# An antibody Fv against a putative integron gene cassette protein

The surface this antibody covers is mostly loop and helix, with exposed aspartates beside a patch of aromatic and other nonpolar side chains. It belongs to a putative integron gene cassette protein from bacteria.

Target sequence: MSYLRTQLATDFPAPTNWWQRLLDIDTANPGYRGKYHLVRSWLIEFDQSGDPWREIALDEQGSVVFAGPSQKDYGFWLDTNMREPDFSGESVTIEYFEQMWAASGVVAP

Starting Fv: VH: QVQLVQSGAEVKKPGASVKVSCKAFGYIFLFYDIHWVRQAPGQGLEWVGWIKPPNGKTNYAQKFQGRVTMTRDTSISTAYMELSRLRSDDTAVYYCARARGRYQSLDIWGQGTMVTVSS VL: DIQMTQSPSSVSASVGDRVTIACRASESISNELNWYQQRPGKAPQLLIYAADNLHSGVPSRFSGSGSGTDFTLTINSLQPEDFATYYCQQTYGDPSTFGGGTKLEIK

In silico complex, binder last:
């Protein structure tokens, strides 16, 4: 397992055009609905094959906006075909990731 | 709305090449693999290969290895498939499709491009 | 290559019927099987991913089941718009492969 912070996919507009974005996002992640515009970075856990396993979205203050996967949310990055080499960002520790995961209150399926 | 729009029908002679384009709209092209699938008249679906937009990495079915080249231009959200040394049995509709997730489900398909190879 | 065998190759049924289409893999593919519907003259459309997950917007009369080598697509209460050809696809192995298709004719 490896752990990355990335700023990819952090430029979502405020929901003045909400119906288009919600239709695309809600197909996999209903619990993320309406919160994408708060995201300023992501923490992503990758397995040894480079596939994303868990994700945590952080706001401008570094607080959890949402996290996945869960029983209801597939995961934003898990829904893509992006793998670890495709991301830009910086490594983070497992301890930091687990702290933020615990703070999210999310139970992985 | 999310869609893939392909280039128009092509008529080619045996031995020629064809290059089909596939332009993505309404989603982040960089994040999803593009698969190419063909269907000869009256036949089933045949997987040709995929391309990864971030780095251009490709994977081709062995049947097409050495004749197919898949490329992309991320600045215009467009994937390309070029098939060379065409034969009459390459006559088919060629589809591009967006893959989603680890299961590589093809959730958005282009309208198809008919390629006819005849002498 | 992993061979995907669909059965039956065609089926005729009436509106309101329950139809089951089978797909068998030549080796275990875990749950990495997708189902597609293709109406005449149209591109295929995703119905089911990962064996049993209904794609967004697909009517609940469609369902998938199976794992390993044996998979089924079930259509409950067949509707006139379900006239189409159905394909399974495995994504476990390289290359990905499709079944031969099952043509569903509505009477």
């Amino acid at each position: 397992m490896s752990y990355l912070r990335t700023q990819l996919a952090t430029d979502f507009p405020a929901p003045t055009n909400w119906w288009q974005r919600l239709l695309d996002i809600d197909t996999a992640n209903p619990g993320y609905r309406g919160k994408y515009h708060l995201v300023r970075s992501w923490l992503i856990e990758f397995d040894q094959s480079g596939d994303p396993w868990r994700e945590i979205a952080l706001d401008e203050q570094g607080s959890v906006v949402f996290a996945g996967p869960s029983q209801k949310d597939y995961g934003f990055w898990l829904d893509t075909n992006m793998r670890e080499p495709d991301f830009s960002g910086e490594s983070v520790t497992i301890e930091y990731f687990e702290q933020m995961w615990a703070a999210s209150g999310v139970v992985a399926p | 709305q999310v869609q893939l729009v392909q280039s128009g029908a092509e008529v080619k002679k045996p031995g020629a090449s064809v290059k089909v384009s596939c332009k993505a709209f309404g989603y982040i092209f960089l994040f999803y693999d593009i698969h190419w699938v063909r269907q000869a008249p009256g036949q089933g679906l045949e997987w040709v290969g995929w391309i990864k937009p971030p780095n251009g990495k490709t994977n081709y079915a062995q049947k097409f290895q050495g004749r197919v080249t898949m490329t992309r231009d991320t600045s215009i959200s467009t994937a390309y498939m070029e098939l060379s040394r065409l034969r009459s049995d390459d006559t088919a509709v060629y589809y591009c499709a967006r893959a989603r997730g680890r299961y590589q489900s093809l959730d958005i398909w282009g309208q198809g491009t008919m390629v006819t190879v005849s002498s | 290559d992993i061979q995907m065998t669909q059965s039956p190759s065609s089926v005729s049924a009436s509106v309101g019927d329950r139809v089951t289409i089978a797909c068998r893999a030549s080796e275990s593919i875990s749950n990495e099987l997708n189902w597609y519907q293709q109406r005449p003259g149209k591109a295929p459309q995703l119905l089911i991913y990962a064996a049993d997950n209904l794609h967004s917007g697909v009517p609940s009369r469609f369902s998938g089941s199976g794992s390993g080598t044996d998979f089924t697509l079930t259509i409950n209460s067949l509707q006139p718009e379900d006239f189409a050809t159905y394909y399974c696809q495995q994504t476990y192995g390289d290359p990905s492969t499709f079944g031969g298709g099952t043509k569903l004719e509505i009477k």

Every structure here is computed, and every effect on binding is judged from that predicted interface rather than measured. Numbering is sequential along each chain. Antibody residues carry VH or VL, and unprefixed residues are the target's. The starting Fv is the first running best.

## Design 1

With R to L at VH position 100, in CDR-H3, the antibody is predicted to bind far less strongly. The arginine lies against target D79 and forms a salt bridge with it. Leucine cannot pair with a carboxylate, which may be why the variant has no reliable placement.

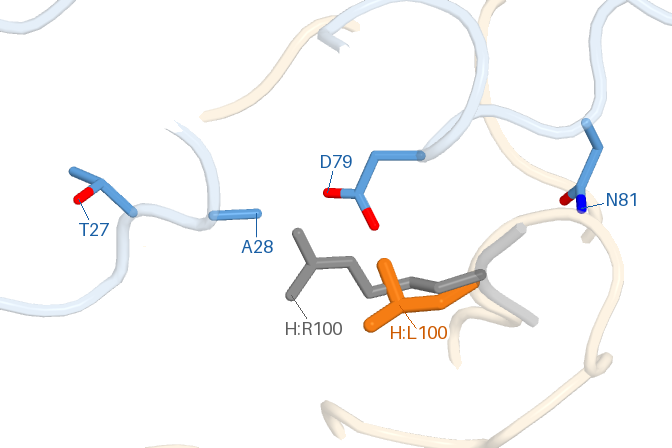
R to L at VH position 100, with the old side chain gray, the new one orange, and target T27, A28, D79 and N81 blue. Each close-up shows one of several predicted models, with close polar atoms joined by dashes; the text counts only contacts that most of the models share.

## Design 2

The computed verdict on S to N at VL position 56, in CDR-L2, is steady binding. Either side chain only grazes target T27. VH R102 loses its hydrogen bond to the P52 backbone at no evident cost, and the running best stays.

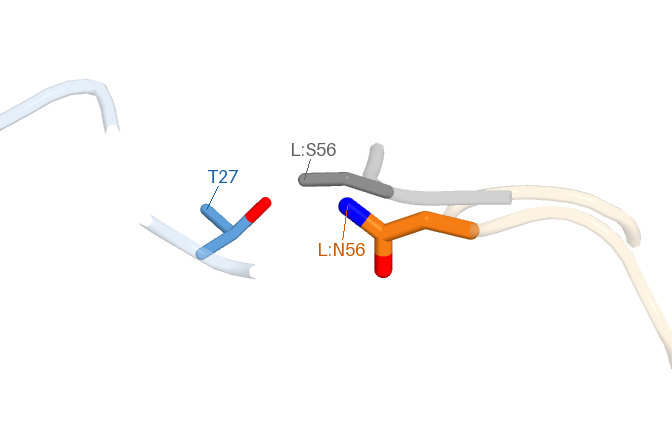
S to N at VL position 56, beside target T27.

## Design 3

VH takes R to S at position 100, G to R at 101 and R to H at 102. Its modelled grip loosens greatly. The original residues supply the D79 salt bridge and hydrogen bonds to D79, N81 and P52. The variant cannot be placed with confidence, and no single substitution can be blamed.

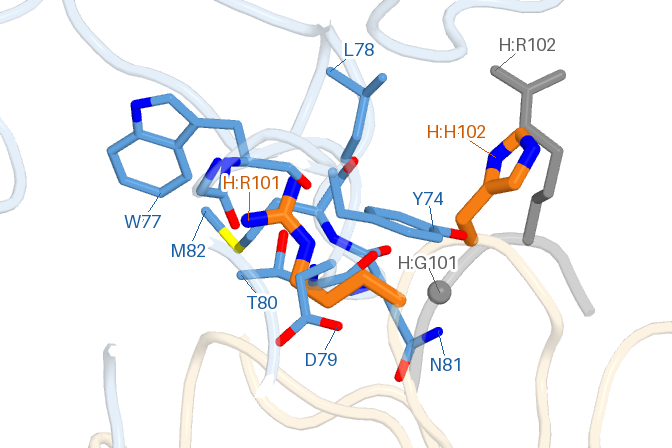
G to R at VH position 101 and R to H at 102, laid onto the earlier pose near target Y74 and F76 through M82.

## Design 4

If VH receives Y to W at position 32 and R to K at both 100 and 102, it is expected to bind less strongly. The old residues meet T80, D79 and P52 respectively, while the new contacts are uncertain. Conserving aromatic character and charge appears insufficient, at least in combination.

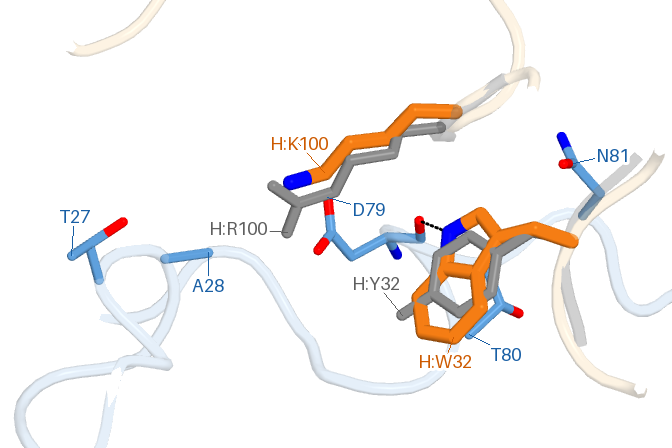
Y to W at VH position 32 and R to K at 100, near target D79, T80 and N81.

## Design 5

For F to H at VH position 31, R to Y at 100 and R to I at 102, the prediction is much worse binding. VH F31 normally nestles among A9, F76, W77, T80 and M82. A more polar ring and the loss of the arginine that pairs with D79 could both hurt, but no dependable complex emerges.

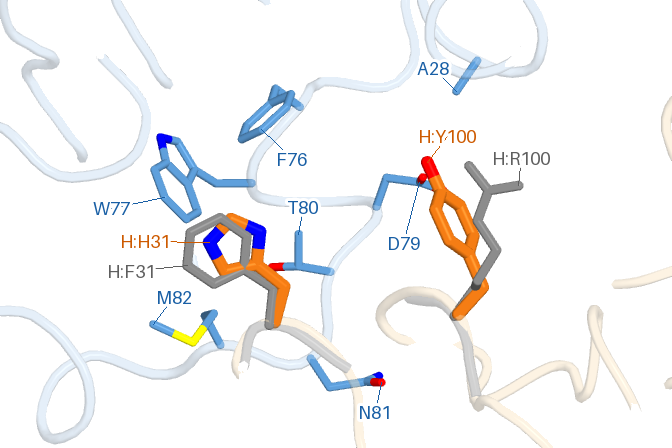
F to H at VH position 31 and R to Y at 100, laid onto the earlier pose near target F76, W77 and D79.

## Design 6

CDR-H3 is altered by Q to R at VH position 104, and the predicted grip tightens. Glutamine has no consistent partner, while arginine comes close to target R83. Like charges should repel, so the contacts do not explain the gain. This becomes the running best.

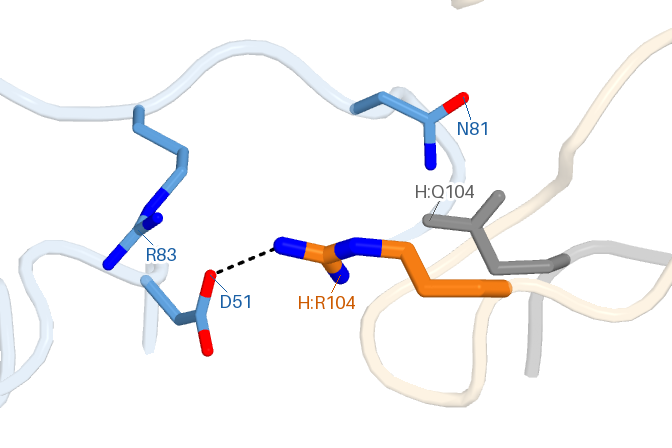
Q to R at VH position 104, with target D51, N81 and R83.

## Design 7

Given Y to R at VH position 32, in CDR-H1, the antibody is expected to bind less strongly. Tyrosine hydrogen-bonds to D79 and rests on T80. Arginine engages D79 through a salt bridge, packing and a bond to its backbone, but leaves T80. The ring's fit seems worth more than the added charge pair.

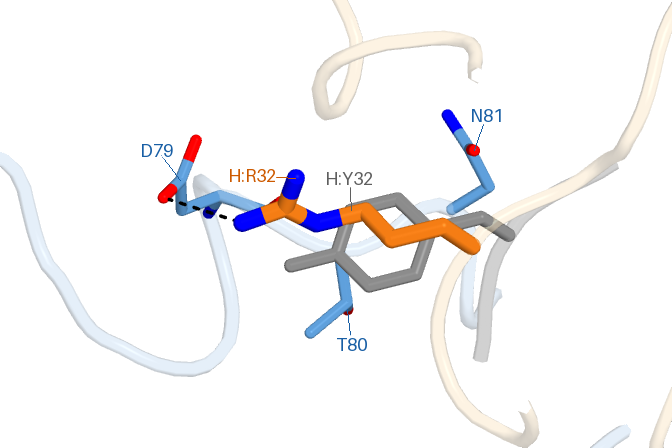
Y to R at VH position 32, with target D79, T80 and N81.

## Design 8

The call on F to Y at VH position 31, in CDR-H1, is little change in predicted binding. Tyrosine keeps the ring's neighbours and adds a hydrogen bond to the A9 backbone, while VH I28 gains contact with F76. The hydroxyl appears merely tolerated and is not carried forward.

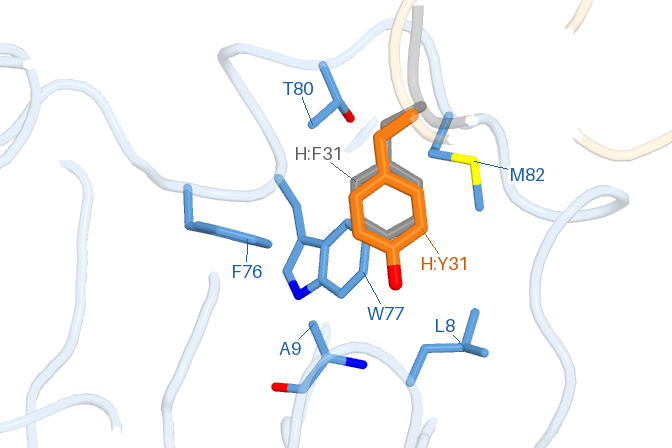
F to Y at VH position 31, among target A9, F76, W77 and M82.

## Design 9

VH is changed by F to L at position 31. Its computed hold weakens sharply, with no trustworthy binding geometry. Leucine is still hydrophobic, but probably lacks the broad, flat face that phenylalanine presents to F76, W77 and their neighbours.

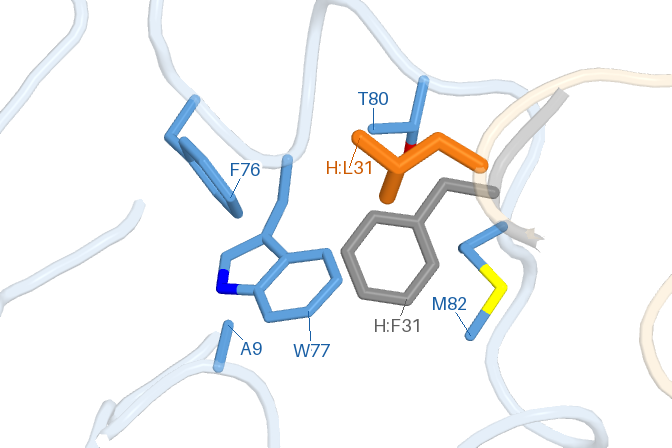
F to L at VH position 31, laid onto the earlier pose among target A9, F76, W77 and M82.

## Design 10

With Y to L at VH position 32, the antibody is predicted to bind far less strongly. Where it would sit is unclear. Leucine has neither the ring that rests on T80 nor a hydroxyl for D79, a plausible source of the loss.

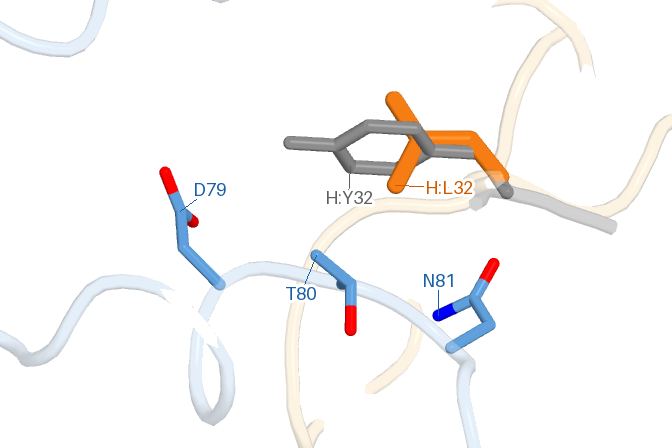
Y to L at VH position 32, with target D79, T80 and N81.

## Design 11

The modelled verdict on R to K at VH position 104 is about the same binding. Lysine keeps the charge but makes no persistent contact, whereas arginine sits near R83. The guanidinium group seems dispensable here, though the running best retains it.

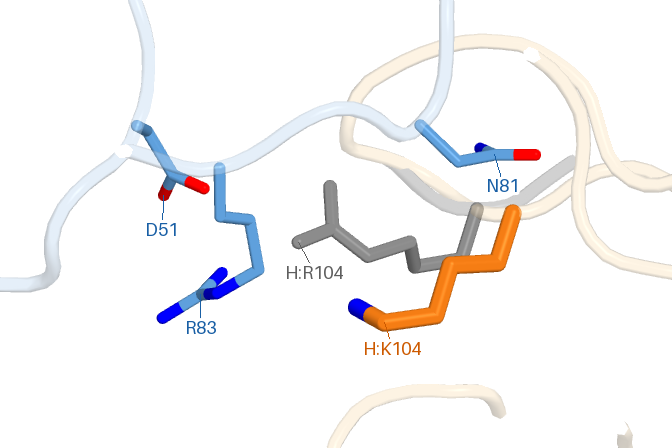
R to K at VH position 104, with target D51, N81 and R83.

## Design 12

CDR-H3 takes G to W at VH position 101, and its expected grip loosens greatly. The glycine backbone hydrogen-bonds to N81 and to the main chain of D79. So close an approach probably leaves no room for an indole, though the variant's placement is too uncertain to show this.

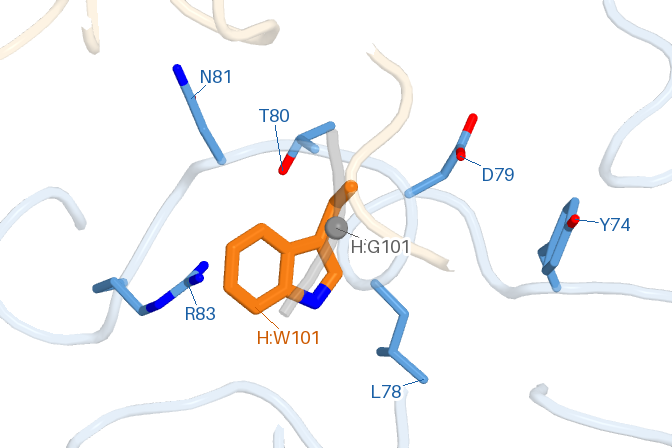
G to W at VH position 101, with target Y74, L78, D79 and N81.

## Design 13

If VH receives R to Y at position 104, it is predicted to bind more strongly. Tyrosine lies against N81 and hydrogen-bonds to R83, plausibly turning an awkward neighbour into a partner. Although VH Y32 loses its hydrogen bond to D79, this becomes the running best.

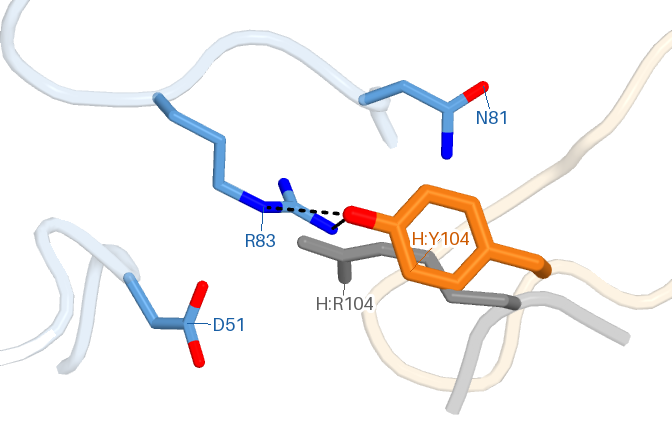
R to Y at VH position 104, with target D51, N81 and R83.

## Design 14

For P to Y at VH position 54, in CDR-H2, computed binding is greatly improved. Proline only brushes M82, whereas tyrosine reaches across L8, M82 and D86, probably burying more nonpolar surface. VH I28 also settles against F76, and VH Y32 packs against D79 and regains its hydrogen bond. The substitution is carried forward.

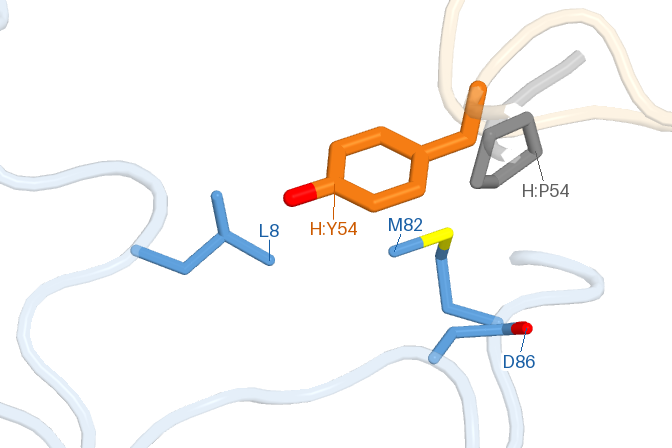
P to Y at VH position 54, with target L8, M82 and D86.

## Design 15

The running best is altered by F to G at VH position 31. Its predicted grip slackens severely. The main-chain hydrogen bond with N81 survives, but all the ring's packing goes, as do the contacts of VH Y54 with D86 and VH G101 with R83. The backbone alone appears unable to anchor this position.

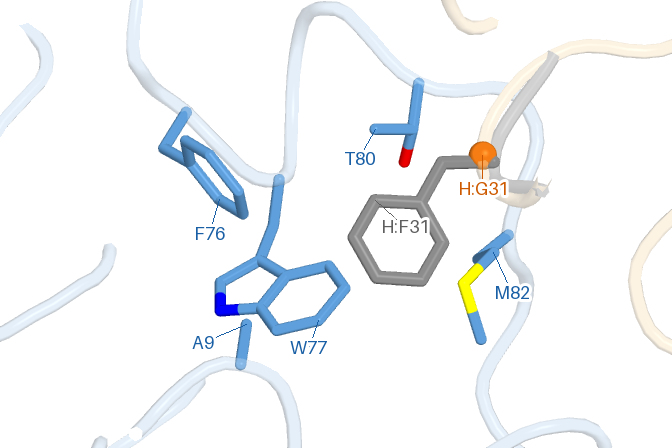
F to G at VH position 31, among target A9, F76, W77 and M82.

## Design 16

With Y to R at VH position 104, the antibody is expected to bind about as strongly. Tyrosine's packing and hydrogen bond go, and a positive charge returns near R83. This time, however, arginine forms a salt bridge with D51, which may compensate. The running best keeps tyrosine.

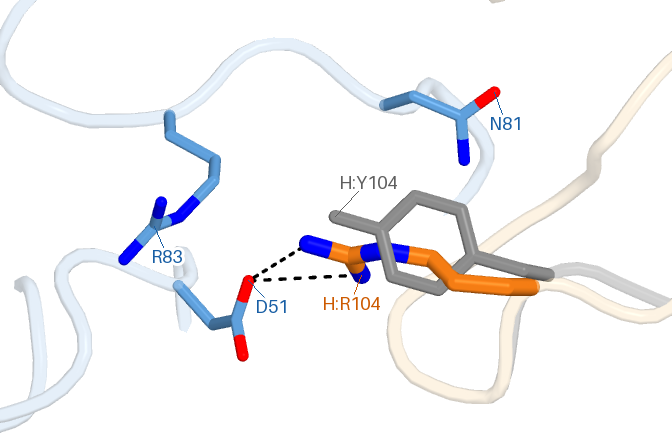
Y to R at VH position 104, with target D51, N81 and R83.

## Design 17

The verdict on K to L at VH position 52, Y to R at VH position 104 and P to T at VL position 95 is improved predicted binding, making this the running best.

In CDR-H2, leucine gives up lysine's salt bridge to D86 and hydrogen bond to the N81 backbone, and lies against M82 and D86. VH R104 again pairs with D51, while VL position 95, in CDR-L3, has no lasting contact either way. New salt bridges join VH K57 to D86, VH R102 to D47 and VL D94 to R83, although VH Y54 leaves D86. The substitution at 104 is neutral alone, but its share and those of the others cannot be separated here.

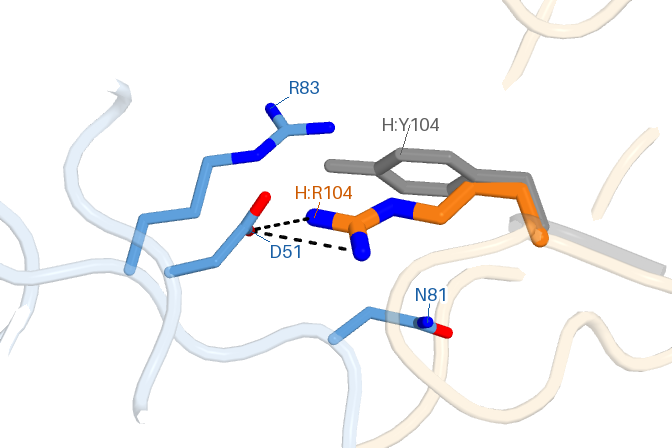
Y to R at VH position 104, beside target D51, N81 and R83.

## Design 18

VH takes Y to I at position 32, and its modelled hold weakens greatly. Tyrosine packs against D79 and T80 and hydrogen-bonds to D79, while isoleucine only skims these residues and N81. The shorter, branched side chain apparently cannot span the gap.

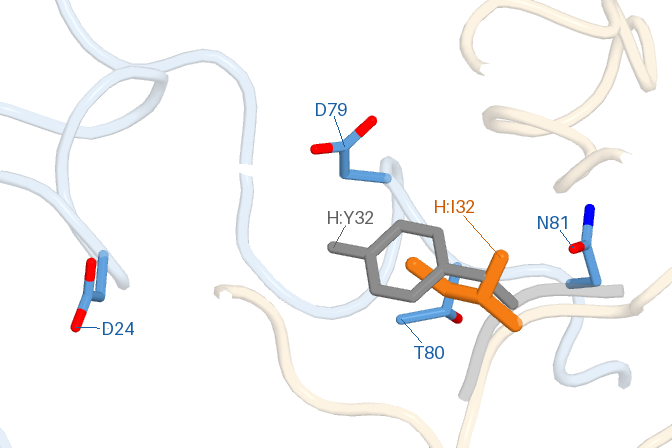
Y to I at VH position 32, with target D24, D79, T80 and N81.

## What the target wants

Design 17 is the best overall, with a confidently modelled interface and far better predicted binding than the start. It carries K to L at VH position 52, P to Y at 54 and Q to R at 104, plus P to T at VL position 95.

Final Fv: VH: QVQLVQSGAEVKKPGASVKVSCKAFGYIFLFYDIHWVRQAPGQGLEWVGWILPYNGKTNYAQKFQGRVTMTRDTSISTAYMELSRLRSDDTAVYYCARARGRYRSLDIWGQGTMVTVSS VL: DIQMTQSPSSVSASVGDRVTIACRASESISNELNWYQQRPGKAPQLLIYAADNLHSGVPSRFSGSGSGTDFTLTINSLQPEDFATYYCQQTYGDTSTFGGGTKLEIK

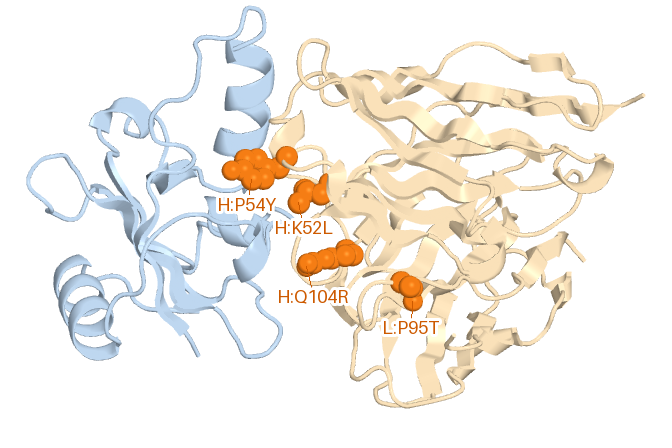
The final complex, with the target pale blue, the antibody pale orange and the side chains that differ from the start as orange spheres.

The predictions favor an interface carried by VH aromatics: phenylalanine or tyrosine at 31 against the F76 and W77 patch, tyrosine at 32 over D79 and T80, and tyrosine at 54 on L8 and M82. They also favor keeping VH R100, which pairs with D24 and D79 in the final complex, and VH G101, whose backbone meets the target's. VH position 104 is more permissive, accepting tyrosine, arginine or lysine, while leucine at VH position 52 has support only in combination.

They argue against trading the rings at VH positions 31 and 32 for non-aromatic side chains, replacing VH R100 with an uncharged residue, or putting bulk at VH position 101. Positive charge suits the target's aspartates, but does not appear to replace a well-fitted ring.